The surface of uracil phosphoribosyltransferase that this binder covers runs from a group of tyrosine-rich strands to neighboring helices and loops, where charged and nonpolar side chains mix. The binder is a mostly helical miniprotein of 74 residues, with a short strand that pairs with one of the target's. All structures and binding effects here are computed rather than measured, so they may be mistaken.

Target sequence: MGKVYVFDHPLIQHKLTYIRDKNTGTKEFRELVDEVATLMAFEITRDLPLEEVEIETPVSKARAKVIAGKKLGVIPILRAGIGMVDGILKLIPAAKVGHIGLYRDPQTLKPVEYYVKLPSDVEERDFIIVDPMLATGGSAVAAIDALKKRGAKSIKFMCLIAAPGRVKAVETAHPDVDIYIAALDERLNDHGYIVPGLGDAGDRLFGTK

Starting binder: QFRIDSILRMSPEERADLLREVLRLLGFSEEERQKIAEELREELKKSKNGLKVIAEIFKKYLGGEVKEPIPEDQ

Predicted structure:
């Protein structure tokens, strides 16, 4: 059974305030998103397996623990998901990056893959799909579908801000996927933006209009 | 929402910026990224279907799958 985790840590709440603030410029926005992604990655990797190794400290031999060689993959949903990748890689530099390119079919209004590149060993790799916004749920569902079609067995989804009904859409389509959210906001507006939200994450990350 | 639609509405410069970021995350050097981004700009001048162009550039340099059909730009 997949779980929904809404973070309540004061540092995340503090940084989110400035991520939301319309006066935060592109550079600071990127830095804050990067920092929140790192903090969330710390929690998301809580269940990584460990193995024991023998080391020598400057004082003595010791039995210590290292991550048991579990392969990790980070998959940004293009474009805005890119902003969360560096923060995760700072913490987990061995993680491999893949990419899923989606567009919304202008006639069906459904997300469609236009490009997919995944790291090797898909069936054995733990994937974290990242997107700052879980607004419609359709892109998240489509990205998870893309990974599962290609044999992925272990998938988590991470976003900064989500709308409640859209979290349920992902839960319904993929009940086995854990969802990690920095903030759960009130609703979508008539234009599909999350309210209060942060605006368009892609535009804010890339300095576009 | 508008995020998914934004790739279809990106200017050539925005598409080049996206390409540079994808290449950076996959370990391409700054020189490689600049050369590939210039290739993208040149191909975008020649084509009515910019999304197809960037997807084919991704495939050329990164491998992976390009899904067909790719719609015309808006």
């Amino acid at each position: 059974m997949g779980k929904v985790y809404v973070f309540d840590h004061p540092l995340i709440q503090h940084k989110l305030t400035y991520i939301r603030d319309k006066n935060t410029g592109t550079k600071e926005f990127r830095e804050l998103v990067d920092e929140v992604a790192t903090l969330m990655a710390f929690e998301i990797t809580r269940d990584l397996p460990l193995e024991e190794v023998e080391i020598e400290t400057p004082v003595s031999k010791a039995r210590a623990k290292v991550i048991a060689g579990k392969k990790l993959g980070v998959i940004p949903i293009l474009r805005a998901g890119i902003g969360m990748v560096d923060g995760i890689l700072k913490l987990i530099p061995a993680a491999k990056v893949g990419h899923i390119g989606l567009y919304r079919d202008p006639q069906t209004l459904k997300p469609v893959e236009y490009y997919v590149k995944l790291p090797s060993d898909v069936e054995e790799r733990d994937f974290i799909i990242v997107d700052p916004m879980l607004a419609t749920g359709g892109s998240a569902v489509a990205a998870i579908d893309a990974l599962k079609k290609r044999g992925a067995k272990s998938i988590k989804f991470m976003c900064l801000i989500a709308a409640p009904g859209r979290v349920k859409a992902v839960e319904t389509a993929h009940p086995d996927v854990d969802i990690y959210i920095a903030a759960l906001d009130e609703r979508l507006n008539d234009h599909g933006y999350i309210v209060p939200g942060l605006g368009d994450a892609g535009d804010r990350l890339f300095g576009t209009k | 929402q508008f995020r998914i639609d934004s790739i279809l509405r990106m200017s050539p410069e925005e598409r080049a910026d996206l390409l540079r970021e994808v290449l950076r995350l996959l370990g391409f050097s700054e020189e490689e990224r600049q050369k590939i981004a210039e290739e993208l700009r040149e191909e975008l001048k020649k084509s009515k279907n910019g999304l197809k162009v960037i997807a084919e550039i991704f495939k050329k340099y990164l491998g992976g799958e390009v899904k067909e059909p790719i719609p015309e730009d808006q």

Each trial mutates the running best, which is initially the starting binder, and is compared with it.

What do D5N/E65R, in the binder's first helix and its strand, do together? Predicted binding is much weaker. The binder's Asp5 forms a salt bridge with target Arg104, while its Glu65 forms one with target Arg150 and pairs backbones with target Val116. The variant cannot be placed reliably, so its contacts are unknown. Removing one negative charge and reversing the other probably costs both bridges.

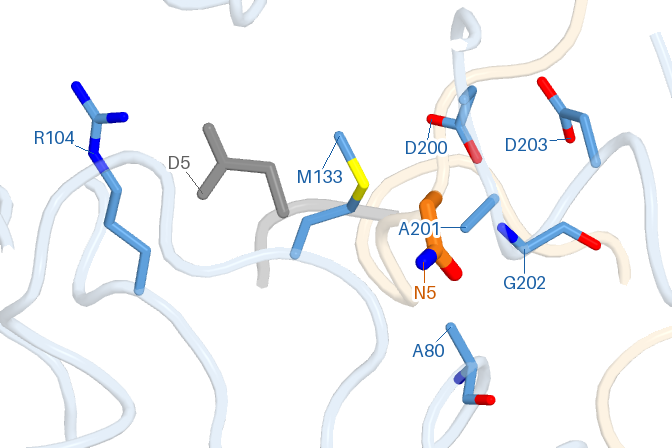
D5N is shown near target Arg104 and Asp200, with the old side chain in gray, the new one in orange and target residues in blue. Here and below, any dashes link polar atoms that lie close in one sampled model; the text goes by what most predictions agree on, which may be fewer bonds.

How does the binder fare with R3Y/K67N, also in the first helix and the strand? It is predicted to bind far more weakly. Binder position 3 trades a salt bridge with target Asp131 for packing against target Asp200. The new Asn67 hydrogen bonds to the backbone of target Glu113 but lacks the lysine's packing and backbone pairing with target Tyr114. The bridge from binder Asp5 to target Arg104 also disappears, and any of these losses could contribute.

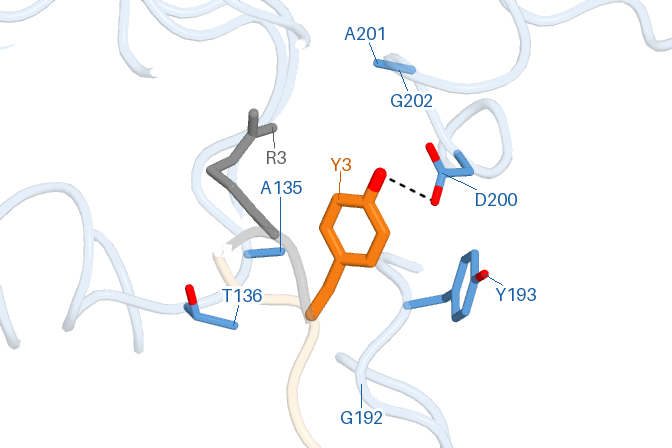
R3Y is shown with target Tyr193, Asp200 and Gly202.

What happens when the strand carries E65F alone? This mutation leaves predicted binding much weaker, with no dependable model of the complex. Phenylalanine could in principle keep the backbone hydrogen bond to target Val116, but it cannot replace the glutamate's salt bridge with target Arg150. That suggests the negative charge matters here.

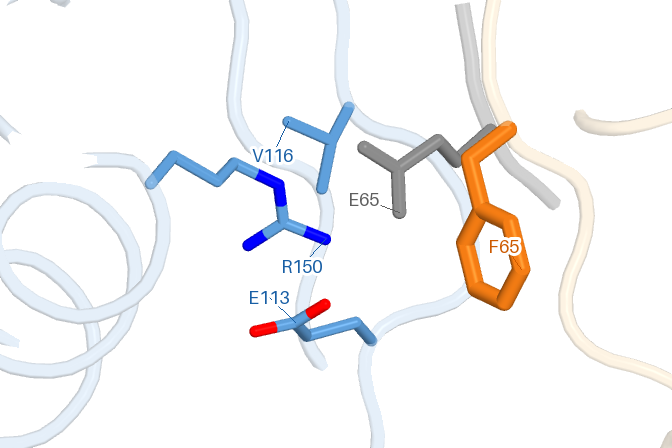
E65F is shown beside target Glu113, Val116 and Arg150.

What follows from L51Y/P71R, in the fourth helix and the tail? Predicted binding weakens. The binder's Leu51 rests against target Tyr103 and Tyr114, and its Pro71 also touches that Tyr103. Neither replacement keeps a steady contact with the target. The compact, nonpolar originals seem to suit these rings better, although the two effects cannot be separated.

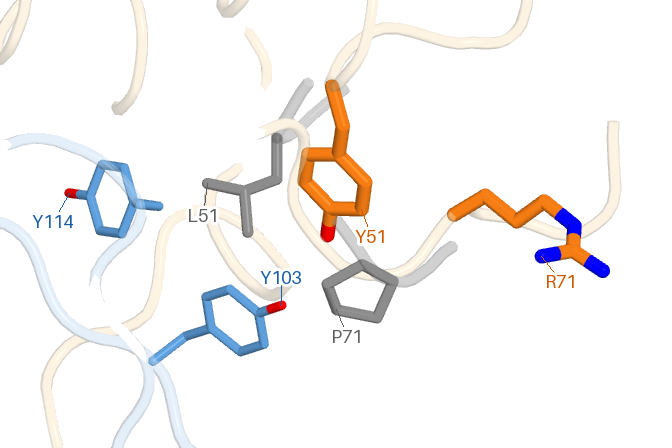
L51Y/P71R is shown with target Tyr103 and Tyr114.

How does L18E/V66D, in the second helix and the strand, affect the design? The prediction is for much weaker binding, and the variant's position on the target is uncertain. Binder Leu18 normally lies against target Leu78 and Arg79, whereas binder Val66 only grazes target Tyr114 and Tyr115. Burying a carboxylate is costly, which may outweigh any attraction between the new glutamate and the nearby arginine. Aspartate is also a poor strand former.

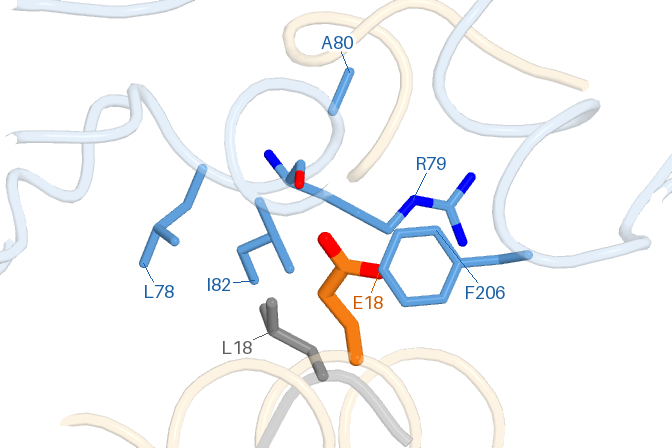
L18E is shown among target Leu78, Arg79, Ile82 and Phe206.

What does F2D do near the binder's amino terminus? It makes predicted binding stronger. The phenylalanine hardly reaches target His191 and Gly192, while the aspartate forms a salt bridge with target Arg104, already the partner of binder Asp5. Binder Ile4 also gains contact with target Leu102. Exchanging a little-used ring for a complementary charge is the likely benefit, and F2D joins the running best.

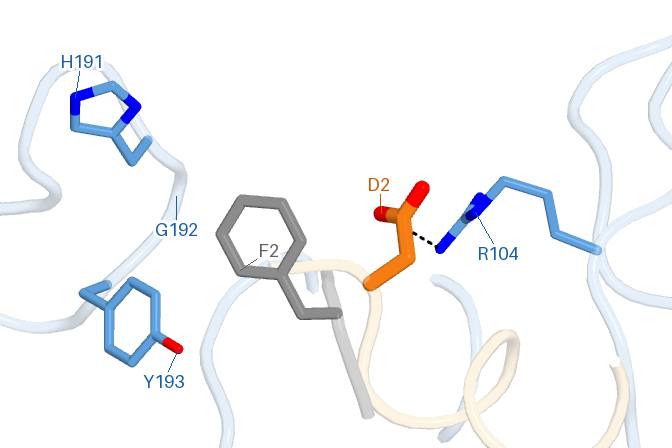
F2D is shown with target Arg104, His191, Gly192 and Tyr193.

What comes of E14H/G63D, in the second helix and the loop before the strand? Predicted binding becomes far weaker, and no trustworthy bound structure emerges. In the running best, binder Glu14 touches target Thr208, and the backbone of binder Gly63 hydrogen bonds to target Tyr115. Glycine may permit a loop shape that aspartate resists, but the histidine could share the blame.

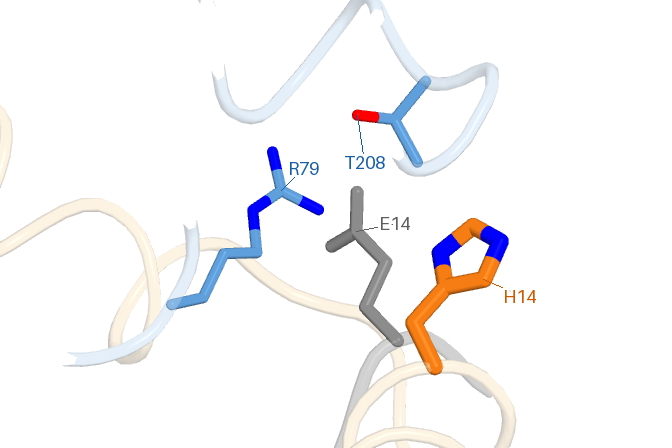
E14H is shown near target Arg79 and Thr208.

Does G64K, in the same loop, change anything? Yes, predicted binding is much weaker. Binder Gly64 only brushes target Tyr115, Val116 and Lys117, and the variant has no reliable placement, so contacts do not explain the result. The loop may need glycine's flexibility, or the lysine may be repelled by target Lys117 and Arg150.

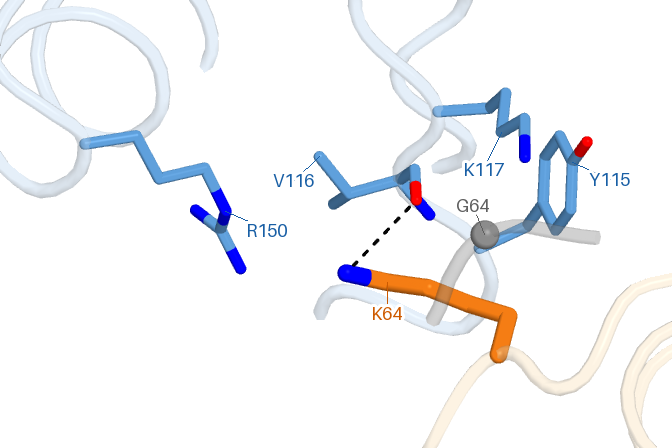
G64K is shown alongside target Tyr115, Val116, Lys117 and Arg150.

What is the effect of I54F/F58L, which moves an aromatic ring one turn along the fourth helix? The pair gives stronger predicted binding. Binder Ile54 has no consistent target contact, but phenylalanine there reaches target Tyr114, while the smaller Leu58 preserves the binder's contact with target Tyr115. Binder Ile70 now meets target Tyr114 and binder Leu8 meets target Pro106, though binder Met10 leaves target Arg79. Fuller packing around the tyrosine plausibly explains the gain, and both mutations are carried forward.

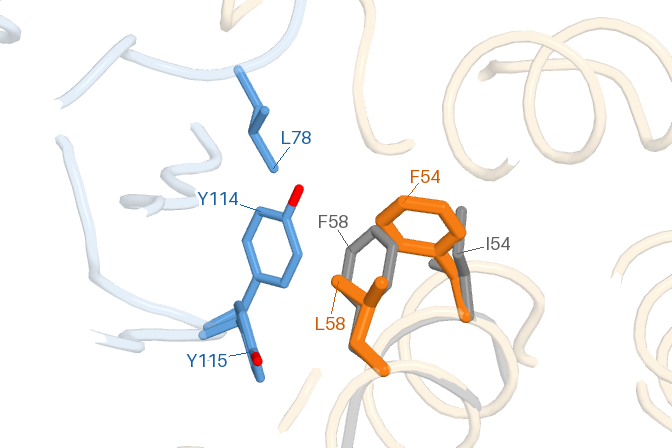
I54F/F58L is shown with target Leu78, Tyr114 and Tyr115.

Where does R3E/L51F, in the first and fourth helices, leave the design? Its predicted binding is weaker. In the current running best, binder Arg3 bridges to target Asp200. Glutamate instead bridges to target Arg79 and hydrogen bonds to the backbone of target Gly202, but it sits close to the negative charge of that Asp200. Binder Phe51 touches the same tyrosines as the leucine did, while binder Ile70 loses target Tyr114. Repulsion, crowding or both may offset the new bonds.

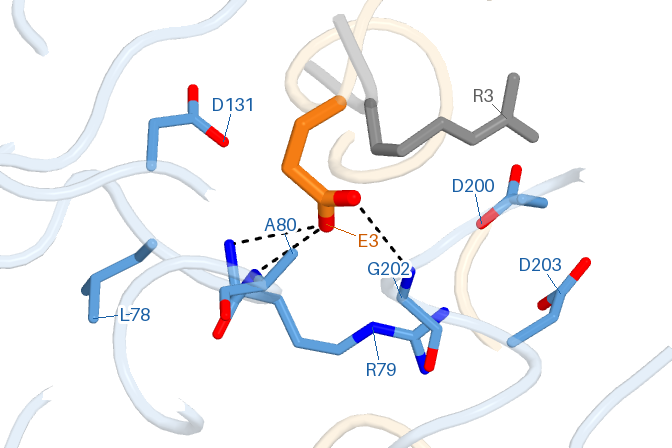
R3E is shown among target Arg79, Asp131, Asp200 and Gly202.

How does E14I/K67M, in the second helix and the strand, compare? Predicted binding is essentially unchanged. Binder Ile14 keeps the contact with target Thr208 and adds target Arg79. Binder Met67 retains the lysine's packing and its backbone bond to target Tyr114, and also reaches target Tyr115 and Val116. The added contacts bring no net gain, so the running best stays as it is.

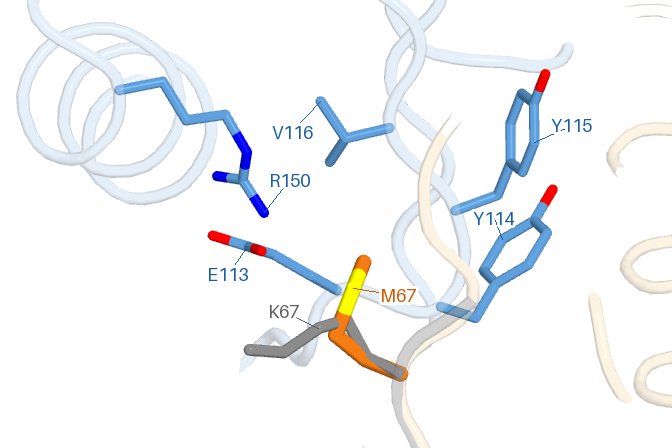
K67M is shown beside target Glu113, Tyr114, Tyr115 and Val116.

What about K67W on its own? Weaker binding is predicted. Like the lysine, the tryptophan lies against target Glu113 and Tyr114 and keeps the backbone pairing. It adds packing with target Val116 and Arg150 and removes a positive charge near that arginine. These apparently favorable changes do not account for the outcome, though the bulky ring may be awkward to accommodate.

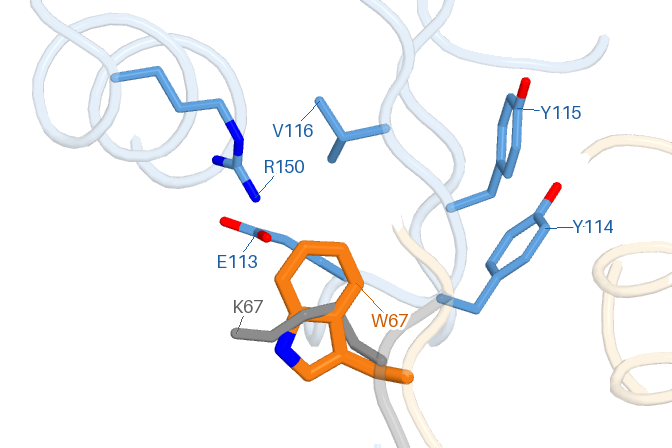
K67W is shown with target Glu113, Tyr114, Val116 and Arg150.

What results from L26Y/L58W, in the second and fourth helices? Predicted binding comes out weaker. Binder Leu26 contacts target Val97 and His99, whereas tyrosine hydrogen bonds to the valine's backbone and touches target His99 and Lys117. Binder Trp58 keeps target Tyr115 and extends to target Leu78 and His99. Contacts shift elsewhere too, with binder Phe54 losing target Tyr114 and binder Glu21 losing target Ile82. Two large rings around one histidine may push the helices out of their better arrangement.

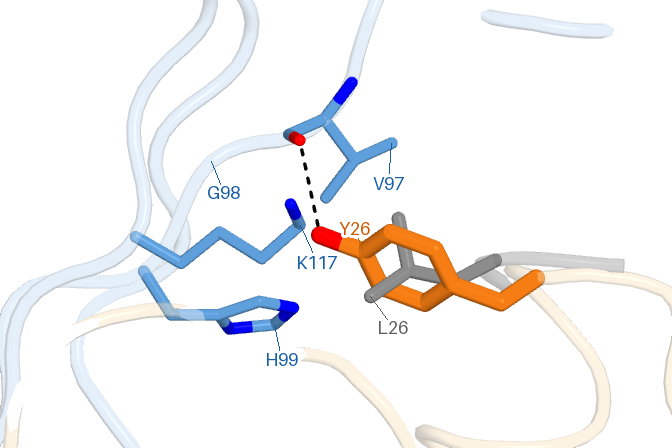
L26Y is shown near target Val97, His99 and Lys117.

How does the design respond to R3H/L26D, in the first and second helices? Predicted binding is stronger. Binder His3 gives up the arginine's bridge to target Asp200 and nestles among target Ile77, Arg79, Ala80 and Asp131, hydrogen bonding to that aspartate and to the backbones of Arg79 and Ala80. Binder Asp26 replaces nonpolar packing with a hydrogen bond to target His99, which binder Leu25 now touches as well. These polar interactions appear to outweigh losses such as the contact of binder Ile4 with target Tyr103. Neither mutation can be credited alone, and both enter the running best.

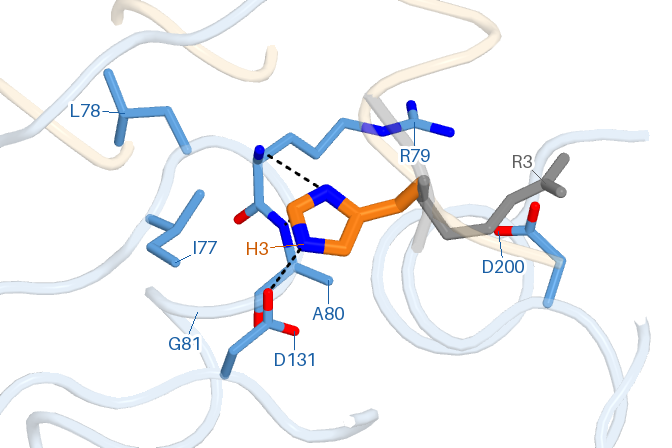
R3H is shown among target Ile77, Arg79, Ala80 and Asp131.

What does L51Y/L58F do in the fourth helix? It makes predicted binding much weaker. Binder Tyr51 keeps target Tyr114 but drops the leucine's contact with target Tyr103, while binder Phe58 still touches target Tyr115. Farther away, the binder's Gln1, Asp2 and His3 lose contacts with target Tyr193, Ser139 and Ile77, respectively. With Phe54 already on this binder helix, two more rings may crowd it and shift the binder.

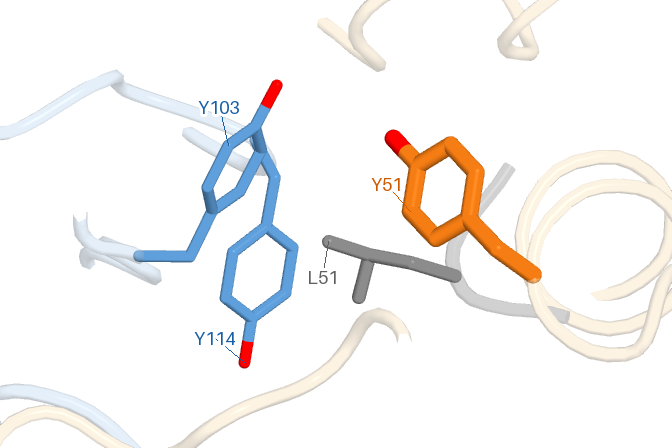
L51Y is shown with target Tyr103 and Tyr114.

The best design overall carries F2D/R3H/L26D/I54F/F58L, and its predicted binding is much stronger than that of the starting binder.

Final binder: QDHIDSILRMSPEERADLLREVLRLDGFSEEERQKIAEELREELKKSKNGLKVFAEILKKYLGGEVKEPIPEDQ

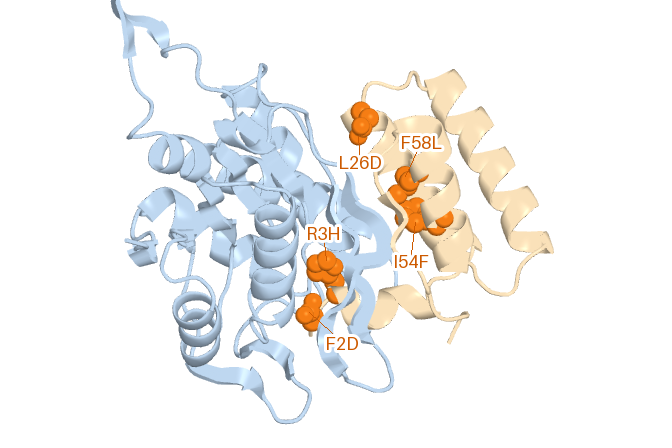
The whole final complex is shown with the target in pale blue, the binder in pale orange and the side chains that differ from the start as orange spheres.

Against this target, the predictions favor acidic side chains at binder positions 2 and 5, facing target Arg104, and at position 65, facing target Arg150. They also favor, as a pair, histidine at position 3 in the pocket by target Asp131 and aspartate at position 26 beside target His99. Nonpolar residues at binder positions 18, 22 and 25 cover the patch around target Leu78, Arg79 and Ile82. For target Tyr103, Tyr114 and Tyr115, the preferred binder combination is Leu51, Phe54 and Leu58, a single ring flanked by smaller nonpolar side chains.

The predictions also favor keeping the binder's Gly63 and Gly64 and the backbone pairing of its strand with target Tyr114 and Val116, with a flexible side chain such as lysine, or perhaps methionine, at position 67. They argue against removing the acid at position 65, putting acids at positions 18 and 66 together, and adding aromatic bulk at positions 26, 51, 58 or 67, although among those four only position 67 is tested alone. Touching more of the target does not by itself make predicted binding stronger.